The target is a DUF1828 domain-containing protein from Lapidilactobacillus dextrinicus.

Target sequence: MQTITKQTTIRWVKQRLKHGNFKQITLLTFKKDRQIIINDDDGLFSLDEQGYQQVSYTDLDQQAVIKLLKKLLVVEFPRSHTIYVQVIEK

Starting nanobody, numbered sequentially along the chain: QVQLQESGGGLVQAGGSLRLSCAASGSSISDNSVTWYRQAPGKQREWVATMWYDTLIVYASSVEGRFTLSRDNAKNTVYLQMNSLKPEDTAVYYCNLHHGKEIYWGQGTQVTVSS

Predicted structure:
């Protein structure tokens, strides 16, 4: 399973959103007990928060995904330095 | 039984203000996330803003600086203060609430901004 740093996560996700080369990105804590799932449905995104909160965000453009993710990294990954990443390609 | 009721919509001139309310019963807003969406006729529904239970708030770029979320826990109500309204803000505004894995939606309130 690939890893990225919490500090670089936003830039990494921005690149993936821009290229549109995924069906799903999953970001996980080290213990894999909390996760954020980003789905691409032909350029309309959704985000599933599965951790301290369980919330689904739908009908998102790229900018909305990034705005939400910035806050969700604080909420769900407060002590993380390293984040596990799983990507399902198109 | 969780129920949500939006109110406060109406007709307003561009540059004006409205305050929308999302009143909840059957579940506390302080324990849950509340999100506003809007949908104009013939357009894709659009995420507007989310308030998490611990007072963290995020806004869509299209409304940031003009819209403000707040809550009154005693009234179990979330407010969306909309200032500097534009015709592009014309839509039915919906709130939803996540309670565990269940999602509850209000019926919507119409906002119409005339030029």
């Amino acid at each position: 399973m690939q890893t990225i740093t919490k500090q670089t996560t936003i830039r990494w996700v921005k690149q993936r959103l821009k290229h549109g080369n995924f069906k799903q990105i999953t970001l996980l804590t080290f213990k894999k007990d909390r996760q954020i799932i980003i789905n691409d449905d032909d350029g309309l995104f959704s985000l599933d928060e599965q951790g301290y909160q369980q919330v689904s965000y739908t009908d998102l453009d790229q900018q909305a995904v990034i705005k939400l993710l910035k806050k969700l990294l604080v909420v769900e990954f407060p002590r993380s330095h390293t984040i596990y990443v799983q990507v399902i390609e198109k | 039984q969780v129920q949500l009721q939006e109110s406060g919509g109406g007709l307003v001139q561009a540059g004006g203000s409205l305050r929308l309310s999302c009143a909840a019963s059957g579940s506390s807003i302080s324990d849950n996330s509340v999100t506003w969406y809007r949908q104009a006729p013939g357009k894709q529904r659009e995420w507007v803003a989310t308030m998490w239970y611990d007072t963290l708030i995020v806004y869509a770029s299209s409304v940031e600086g003009r819209f403000t979320l707040s809550r009154d826990n005693a009234k179990n109500t979330v407010y969306l203060q909309m200032n500097s309204l534009k015709p592009e803000d014309t839509a039915v505004y919906y709130c939803n609430l996540h309670h565990g894995k269940e999602i509850y939606w209000g019926q919507g309130t119409q906002v119409t901004v005339s030029s």

All structures and outcomes here are predictions from a structural model, plausible but untested by experiment.

The first trial puts leucine in place of His98, in the binder's CDR3, and predicted binding is greatly reduced. The histidine lies against Val55 and Ser56 on a target strand and hydrogen-bonds to the backbone of Ser56. Leucine's side chain cannot make that bond, which may be why the variant has no reliable docked position. The starting design remains the running best.

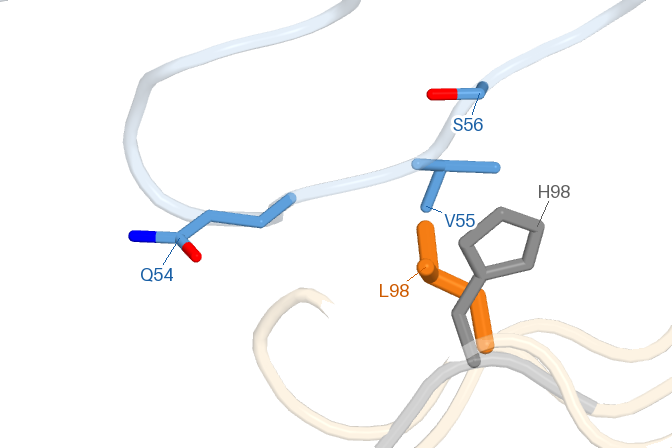
Leucine (orange) in place of binder His98 (gray), overlaid on the earlier pose, with target Gln54, Val55 and Ser56 (blue). Each close-up shows one of several predicted models, with close polar atoms joined by dashes; a bond that most other predictions lack is treated as absent in the text.

With tyrosine in place of Leu56 in CDR2, the nanobody is predicted to bind much worse. The leucine only grazes Val75 on the target helix. So light a contact does not explain the loss, and the tyrosine variant cannot be placed with confidence, although a rigid ring may be hard to accommodate here.

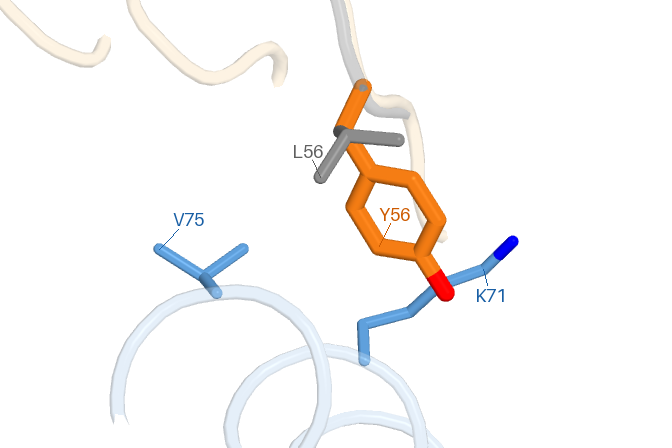
Tyrosine in place of binder Leu56, overlaid on the earlier pose, with target Lys71 and Val75.

Isoleucine in place of Thr50, also in CDR2, scores far below the running best. The threonine rests against target Tyr57. Isoleucine keeps the branched shape but is larger and lacks the hydroxyl. No dependable complex emerges, so crowding beside the target's ring is only a possible cause.

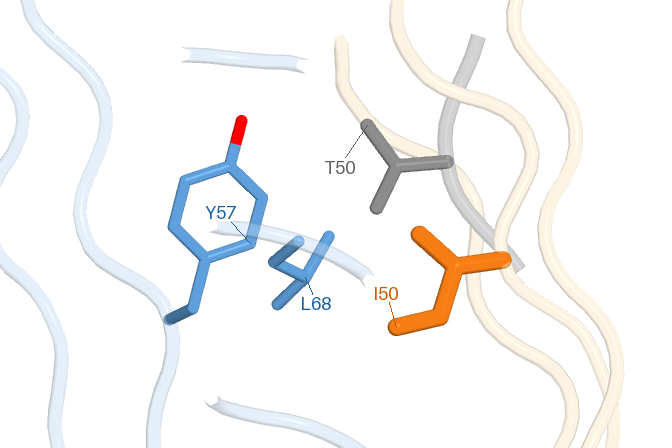
Isoleucine in place of binder Thr50, with target Tyr57 and Leu68.

Glutamine in place of the same Thr50 is predicted to be very harmful. The threonine's contact with target Tyr57 gives way to an uncertain binding mode. Because glutamine is polar, hydrogen-bonding ability alone seems insufficient here, and its extra length may matter more.

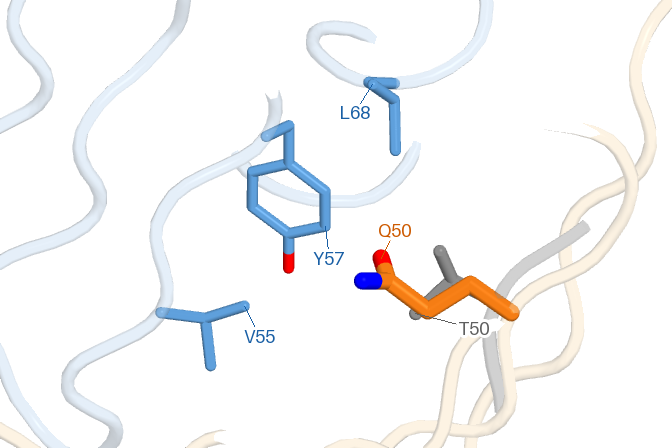
Glutamine in place of binder Thr50, overlaid on the earlier pose, with target Val55, Tyr57 and Leu68.

Tyrosine in place of Val58 in CDR2 sharply reduces predicted binding. The valine nestles against Lys67 and Lys71 of the target helix, whose long carbon chains can offer a nonpolar surface. The variant finds no convincing orientation, perhaps because an aromatic ring holds the binder too far from the helix.

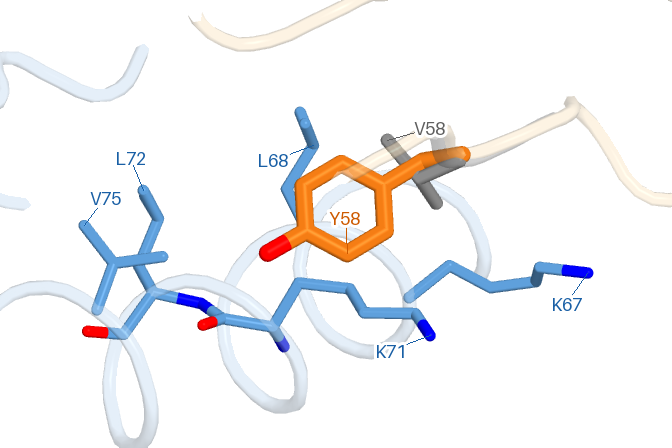
Tyrosine in place of binder Val58, overlaid on the earlier pose, with target Lys67, Leu68, Lys71, Leu72 and Val75.

The next trial places glutamate at the binder's Thr50, and it scores far below the running best. Where threonine meets target Tyr57, glutamate has no contacts that can be trusted. Burying a charge could add a penalty, but the feature shared by the nonpolar, polar and acidic replacements is that all are larger than threonine.

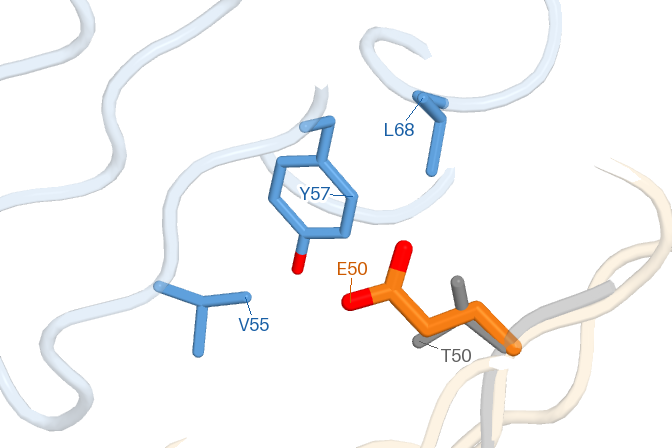
Glutamate in place of binder Thr50, overlaid on the earlier pose, with target Val55, Tyr57 and Leu68.

Asparagine in place of Ser33, in CDR1, is predicted to be strongly harmful. The serine hydrogen-bonds to Gln53 in a target loop. Asparagine can form such bonds too, yet its complex is poorly defined, suggesting that the short reach of serine matters.

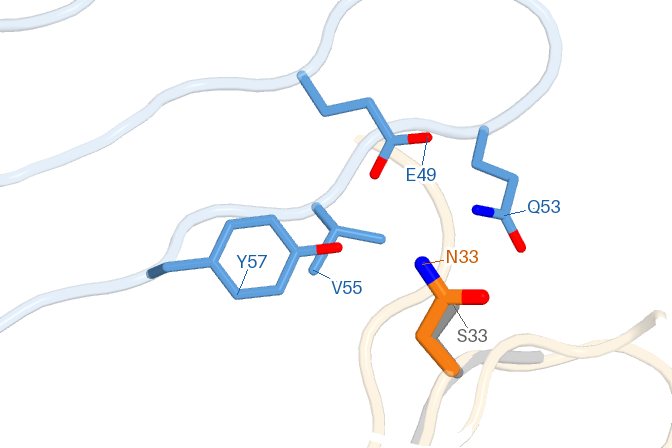
Asparagine in place of binder Ser33, overlaid on the earlier pose, with target Glu49, Gln53, Val55 and Tyr57.

With lysine in place of Gly100 in CDR3, predicted binding is greatly reduced. The glycine just brushes target Gln54, and the lysine variant has no settled placement. Contacts say little about why. Glycine permits backbone angles that other residues resist, so the loop's shape may depend on it.

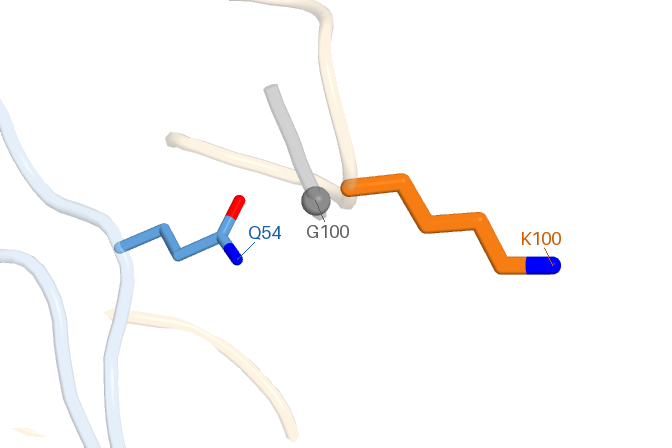
Lysine in place of binder Gly100, overlaid on the earlier pose, with target Gln54.

Alanine in place of His98 in CDR3 is predicted to bind far worse. A methyl group can neither cover target Val55 and Ser56 as the histidine ring does nor bond to the Ser56 backbone, and the docking becomes unreliable. Taken with leucine, this suggests that nonpolar side chains suit the site poorly, whether small or large.

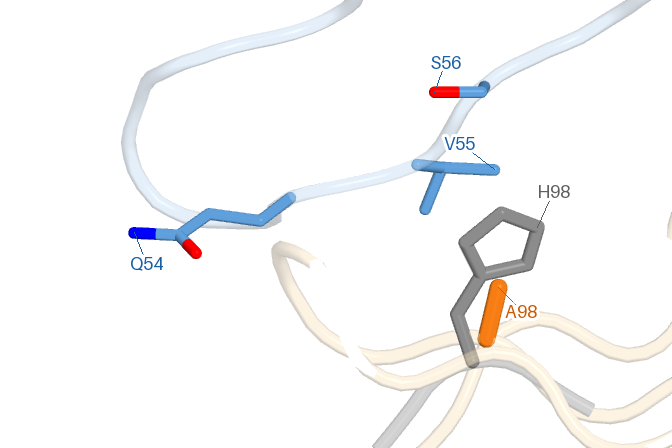
Alanine in place of binder His98, overlaid on the earlier pose, with target Gln54, Val55 and Ser56.

Leucine in place of Ile29, in CDR1, scores above the starting design. Neither residue touches the target consistently, so contacts do not explain the gain. Moving the side chain's branch point may alter how the loop settles against the rest of the nanobody. This variant becomes the running best.

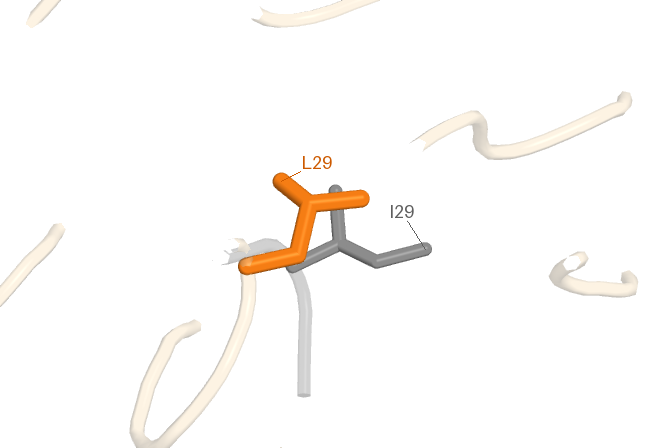
Leucine in place of binder Ile29, with no target residue near enough to be drawn.

Isoleucine in place of Trp52, in CDR2, improves predicted binding. The tryptophan hydrogen-bonds to target Glu49 and Tyr57 and presses against Gln53, Tyr57, Lys71 and Leu72, whereas isoleucine only skims Tyr57, Lys71, Leu72 and Val75. Elsewhere, however, binder Trp47 gains a backbone-to-backbone hydrogen bond with target Asp59, and binder Val58 reaches target Leu68. Removing bulk may let the surrounding surfaces seat better, so a residue rich in contacts need not be the best occupant of its site. The swap joins Leu29 in the running best.

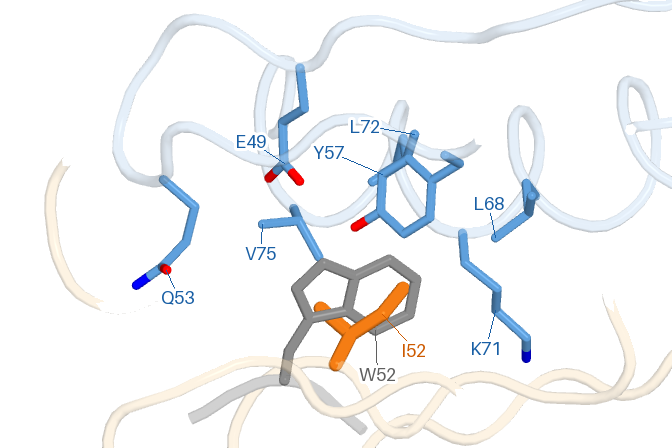
Isoleucine in place of binder Trp52, with target Glu49, Gln53, Tyr57, Leu68, Lys71, Leu72 and Val75.

Arginine in place of Val34, in CDR1, is predicted to be helpful. Neither side chain makes a lasting contact with the target. Binder Tyr53 now leans on target Val75, while binder His98 trades a hydrogen bond to the backbone of target Gln54 for packing against that residue. The benefit is presumably indirect, perhaps through a shift in the neighbouring loops. Arg34 is carried forward with Leu29 and Ile52.

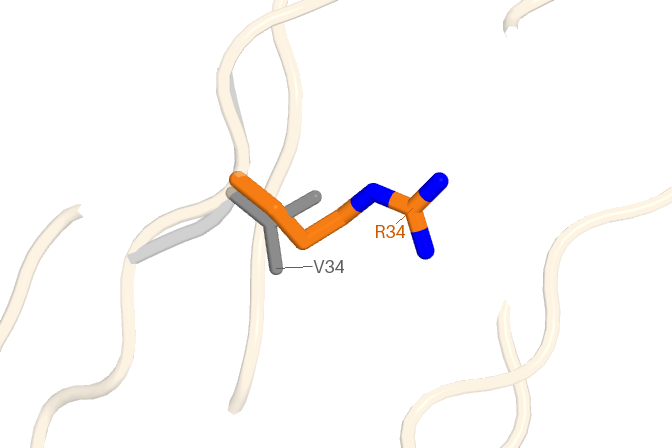
Arginine in place of binder Val34, with no target residue near enough to be drawn.

Glutamate in place of His98 in CDR3 scores far below this running best. The histidine now spans target Gln54, Val55 and Ser56 and still bonds to the Ser56 backbone, while the glutamate variant cannot be docked with any certainty. Like leucine and alanine, glutamate lacks both a flat ring and a side-chain hydrogen-bond donor, and the strand may call for either or both.

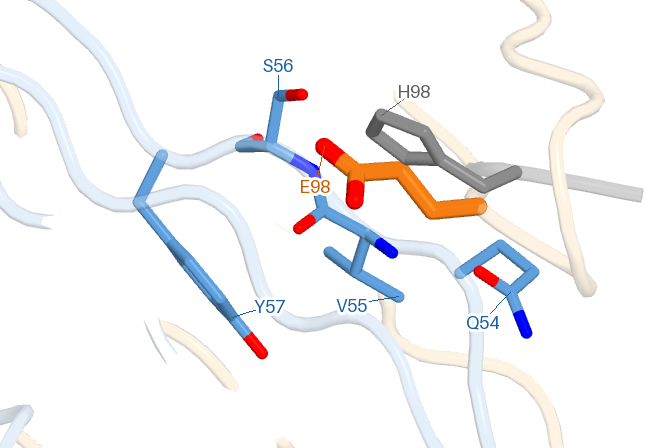
Glutamate in place of binder His98, overlaid on the earlier pose, with target Gln54, Val55, Ser56 and Tyr57.

With tyrosine in place of Thr35 in CDR1, the nanobody is predicted to bind much worse. The threonine makes only glancing contact with target Tyr57, and the variant yields no trustworthy complex. A light contact need not mean spare room, and the ring may simply be too large for the gap.

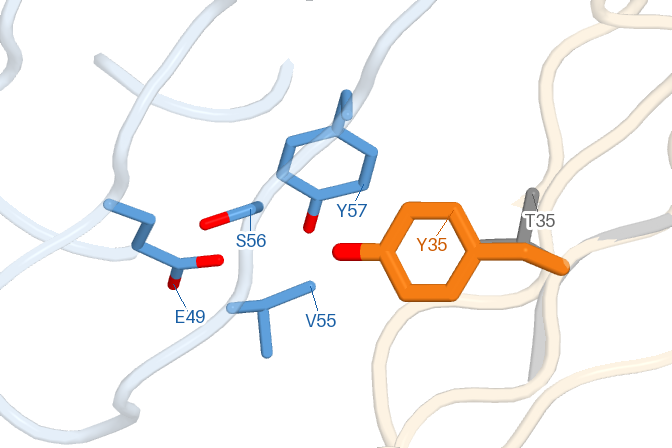
Tyrosine in place of binder Thr35, overlaid on the earlier pose, with target Glu49, Val55, Ser56 and Tyr57.

Lysine in place of Tyr53, in CDR2, leaves predicted binding essentially unchanged. The tyrosine touches target Gln53 and Val75, and lysine keeps only the Gln53 contact. Its long chain appears to stand in adequately for the ring, and the Val75 contact looks dispensable. The running best retains tyrosine.

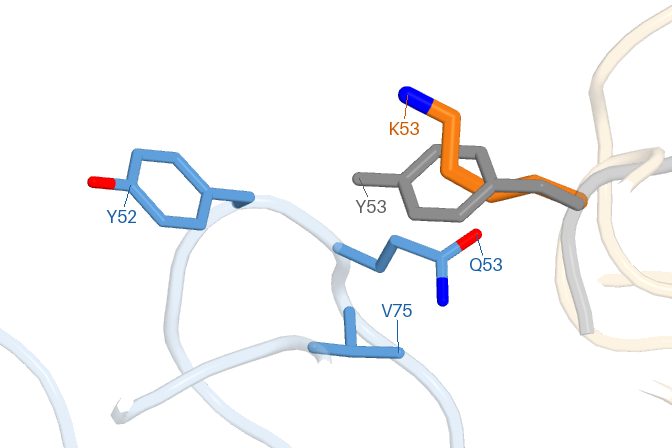
Lysine in place of binder Tyr53, with target Tyr52, Gln53 and Val75.

Tyrosine in place of Ser33 in CDR1 is predicted to be very harmful. The hydrogen bond to target Gln53 is replaced by one to Glu49, and the ring lies against target Glu49, Gln53, Val55 and Tyr57. Binder Val58 also gains contact with target Lys71, while binder His98 loses its packing against target Gln54. The added contacts evidently do not compensate. As with asparagine, a larger residue may spoil an arrangement built around serine's bond to Gln53.

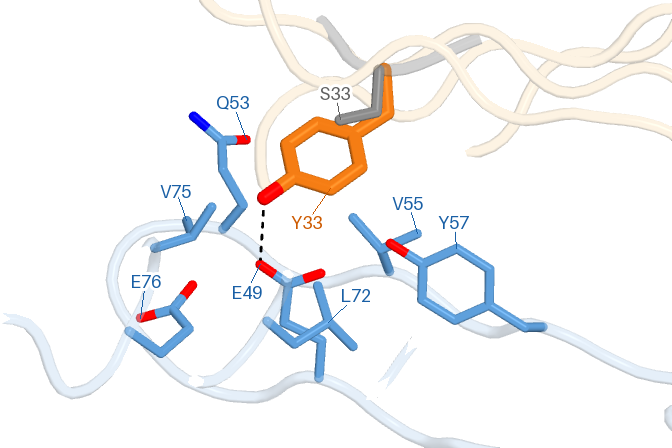
Tyrosine in place of binder Ser33, with target residues including Glu49, Gln53, Val55 and Tyr57.

Aspartate in place of Tyr53 in CDR2 greatly reduces predicted binding. The contacts with target Gln53 and Val75 disappear with nothing steady to replace them, and binder Ser33 loses its hydrogen bond to Gln53 as well. Since lysine is tolerated, aspartate may be too short to reach Gln53, or its negative charge may be unsuitable.

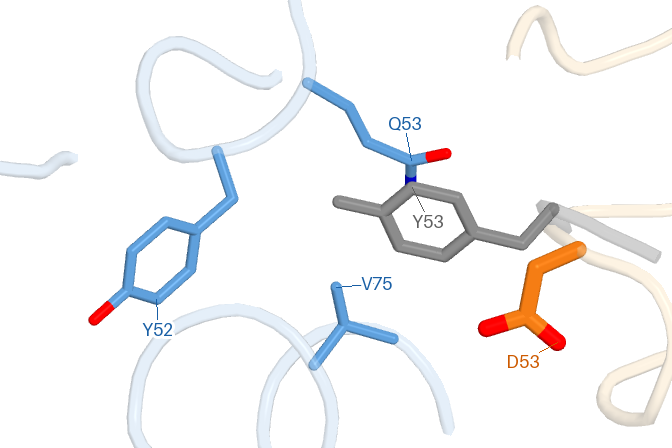
Aspartate in place of binder Tyr53, with target Tyr52, Gln53 and Val75.

Methionine in place of Leu56 in CDR2 is predicted to be harmless, scoring about level with the running best. It turns leucine's faint touch on target Val75 into fuller packing, without evident benefit, and is not kept. Set beside the tyrosine trial, this suggests that the site accepts a flexible nonpolar chain more readily than a bulky ring.

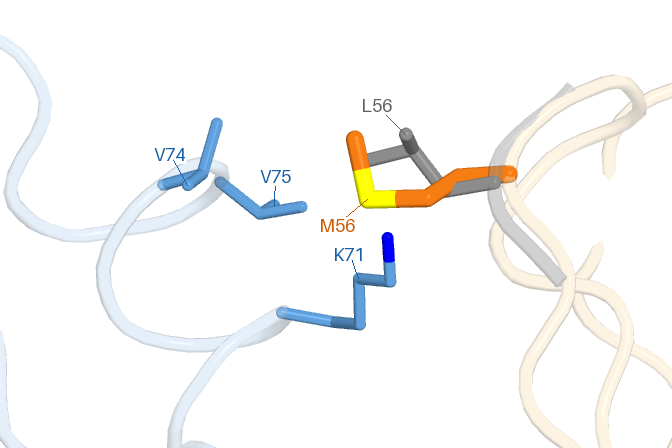
Methionine in place of binder Leu56, with target Lys71, Val74 and Val75.

The best design overall carries leucine in place of Ile29, isoleucine in place of Trp52 and arginine in place of Val34. It is predicted to bind far better than the starting nanobody, and its interface is modelled with confidence.

Final sequence: QVQLQESGGGLVQAGGSLRLSCAASGSSLSDNSRTWYRQAPGKQREWVATMIYDTLIVYASSVEGRFTLSRDNAKNTVYLQMNSLKPEDTAVYYCNLHHGKEIYWGQGTQVTVSS

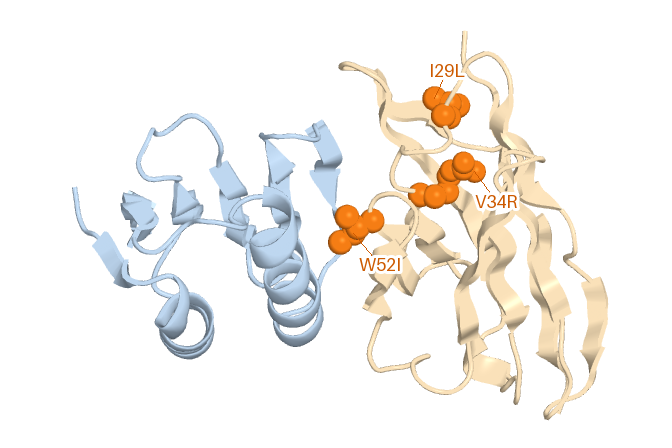
The whole final complex, with the target in pale blue, the binder in pale orange and the side chains that differ from the start as orange spheres.

Against this target, the predictions favor a binder that engages the strand from Gln54 to Tyr57, its flanking loops and the nearby helix. Along the strand they favor histidine at binder position 98, combining packing with a backbone hydrogen bond, and small threonines at 35 and 50 beside target Tyr57. Target Gln53 is best served by serine at binder position 33 and a long side chain, tyrosine or lysine, at 53. Facing the helix, the preferred binder residues are nonpolar and nonaromatic: isoleucine at 52 against Lys71, valine at 58 against Lys67 and Leu68, and leucine or methionine at 56 near Val75. Binder Leu29 and Arg34 appear to help indirectly.

The rest of the modelled interface, much of it framework, is untested by swaps. Binder Tyr37, Gln44 and Arg45 make polar contacts with target Thr58 and Asp59, including a salt bridge from the arginine to Asp59. Binder Trp47 covers target Leu60, Ala64 and Leu68, and binder Ser61 hydrogen-bonds to target Gln63. Target Lys67 is held by the backbone of binder Tyr59 and a salt bridge with binder Glu64.

The predictions disfavor larger residues at binder positions 33 and 50, tyrosine at 35, 56 or 58, aspartate at 53, lysine at 100, and every replacement tried for His98. On the whole, they favor preserving the polar contacts and relieving bulk at position 52 over adding large side chains to the contact surface.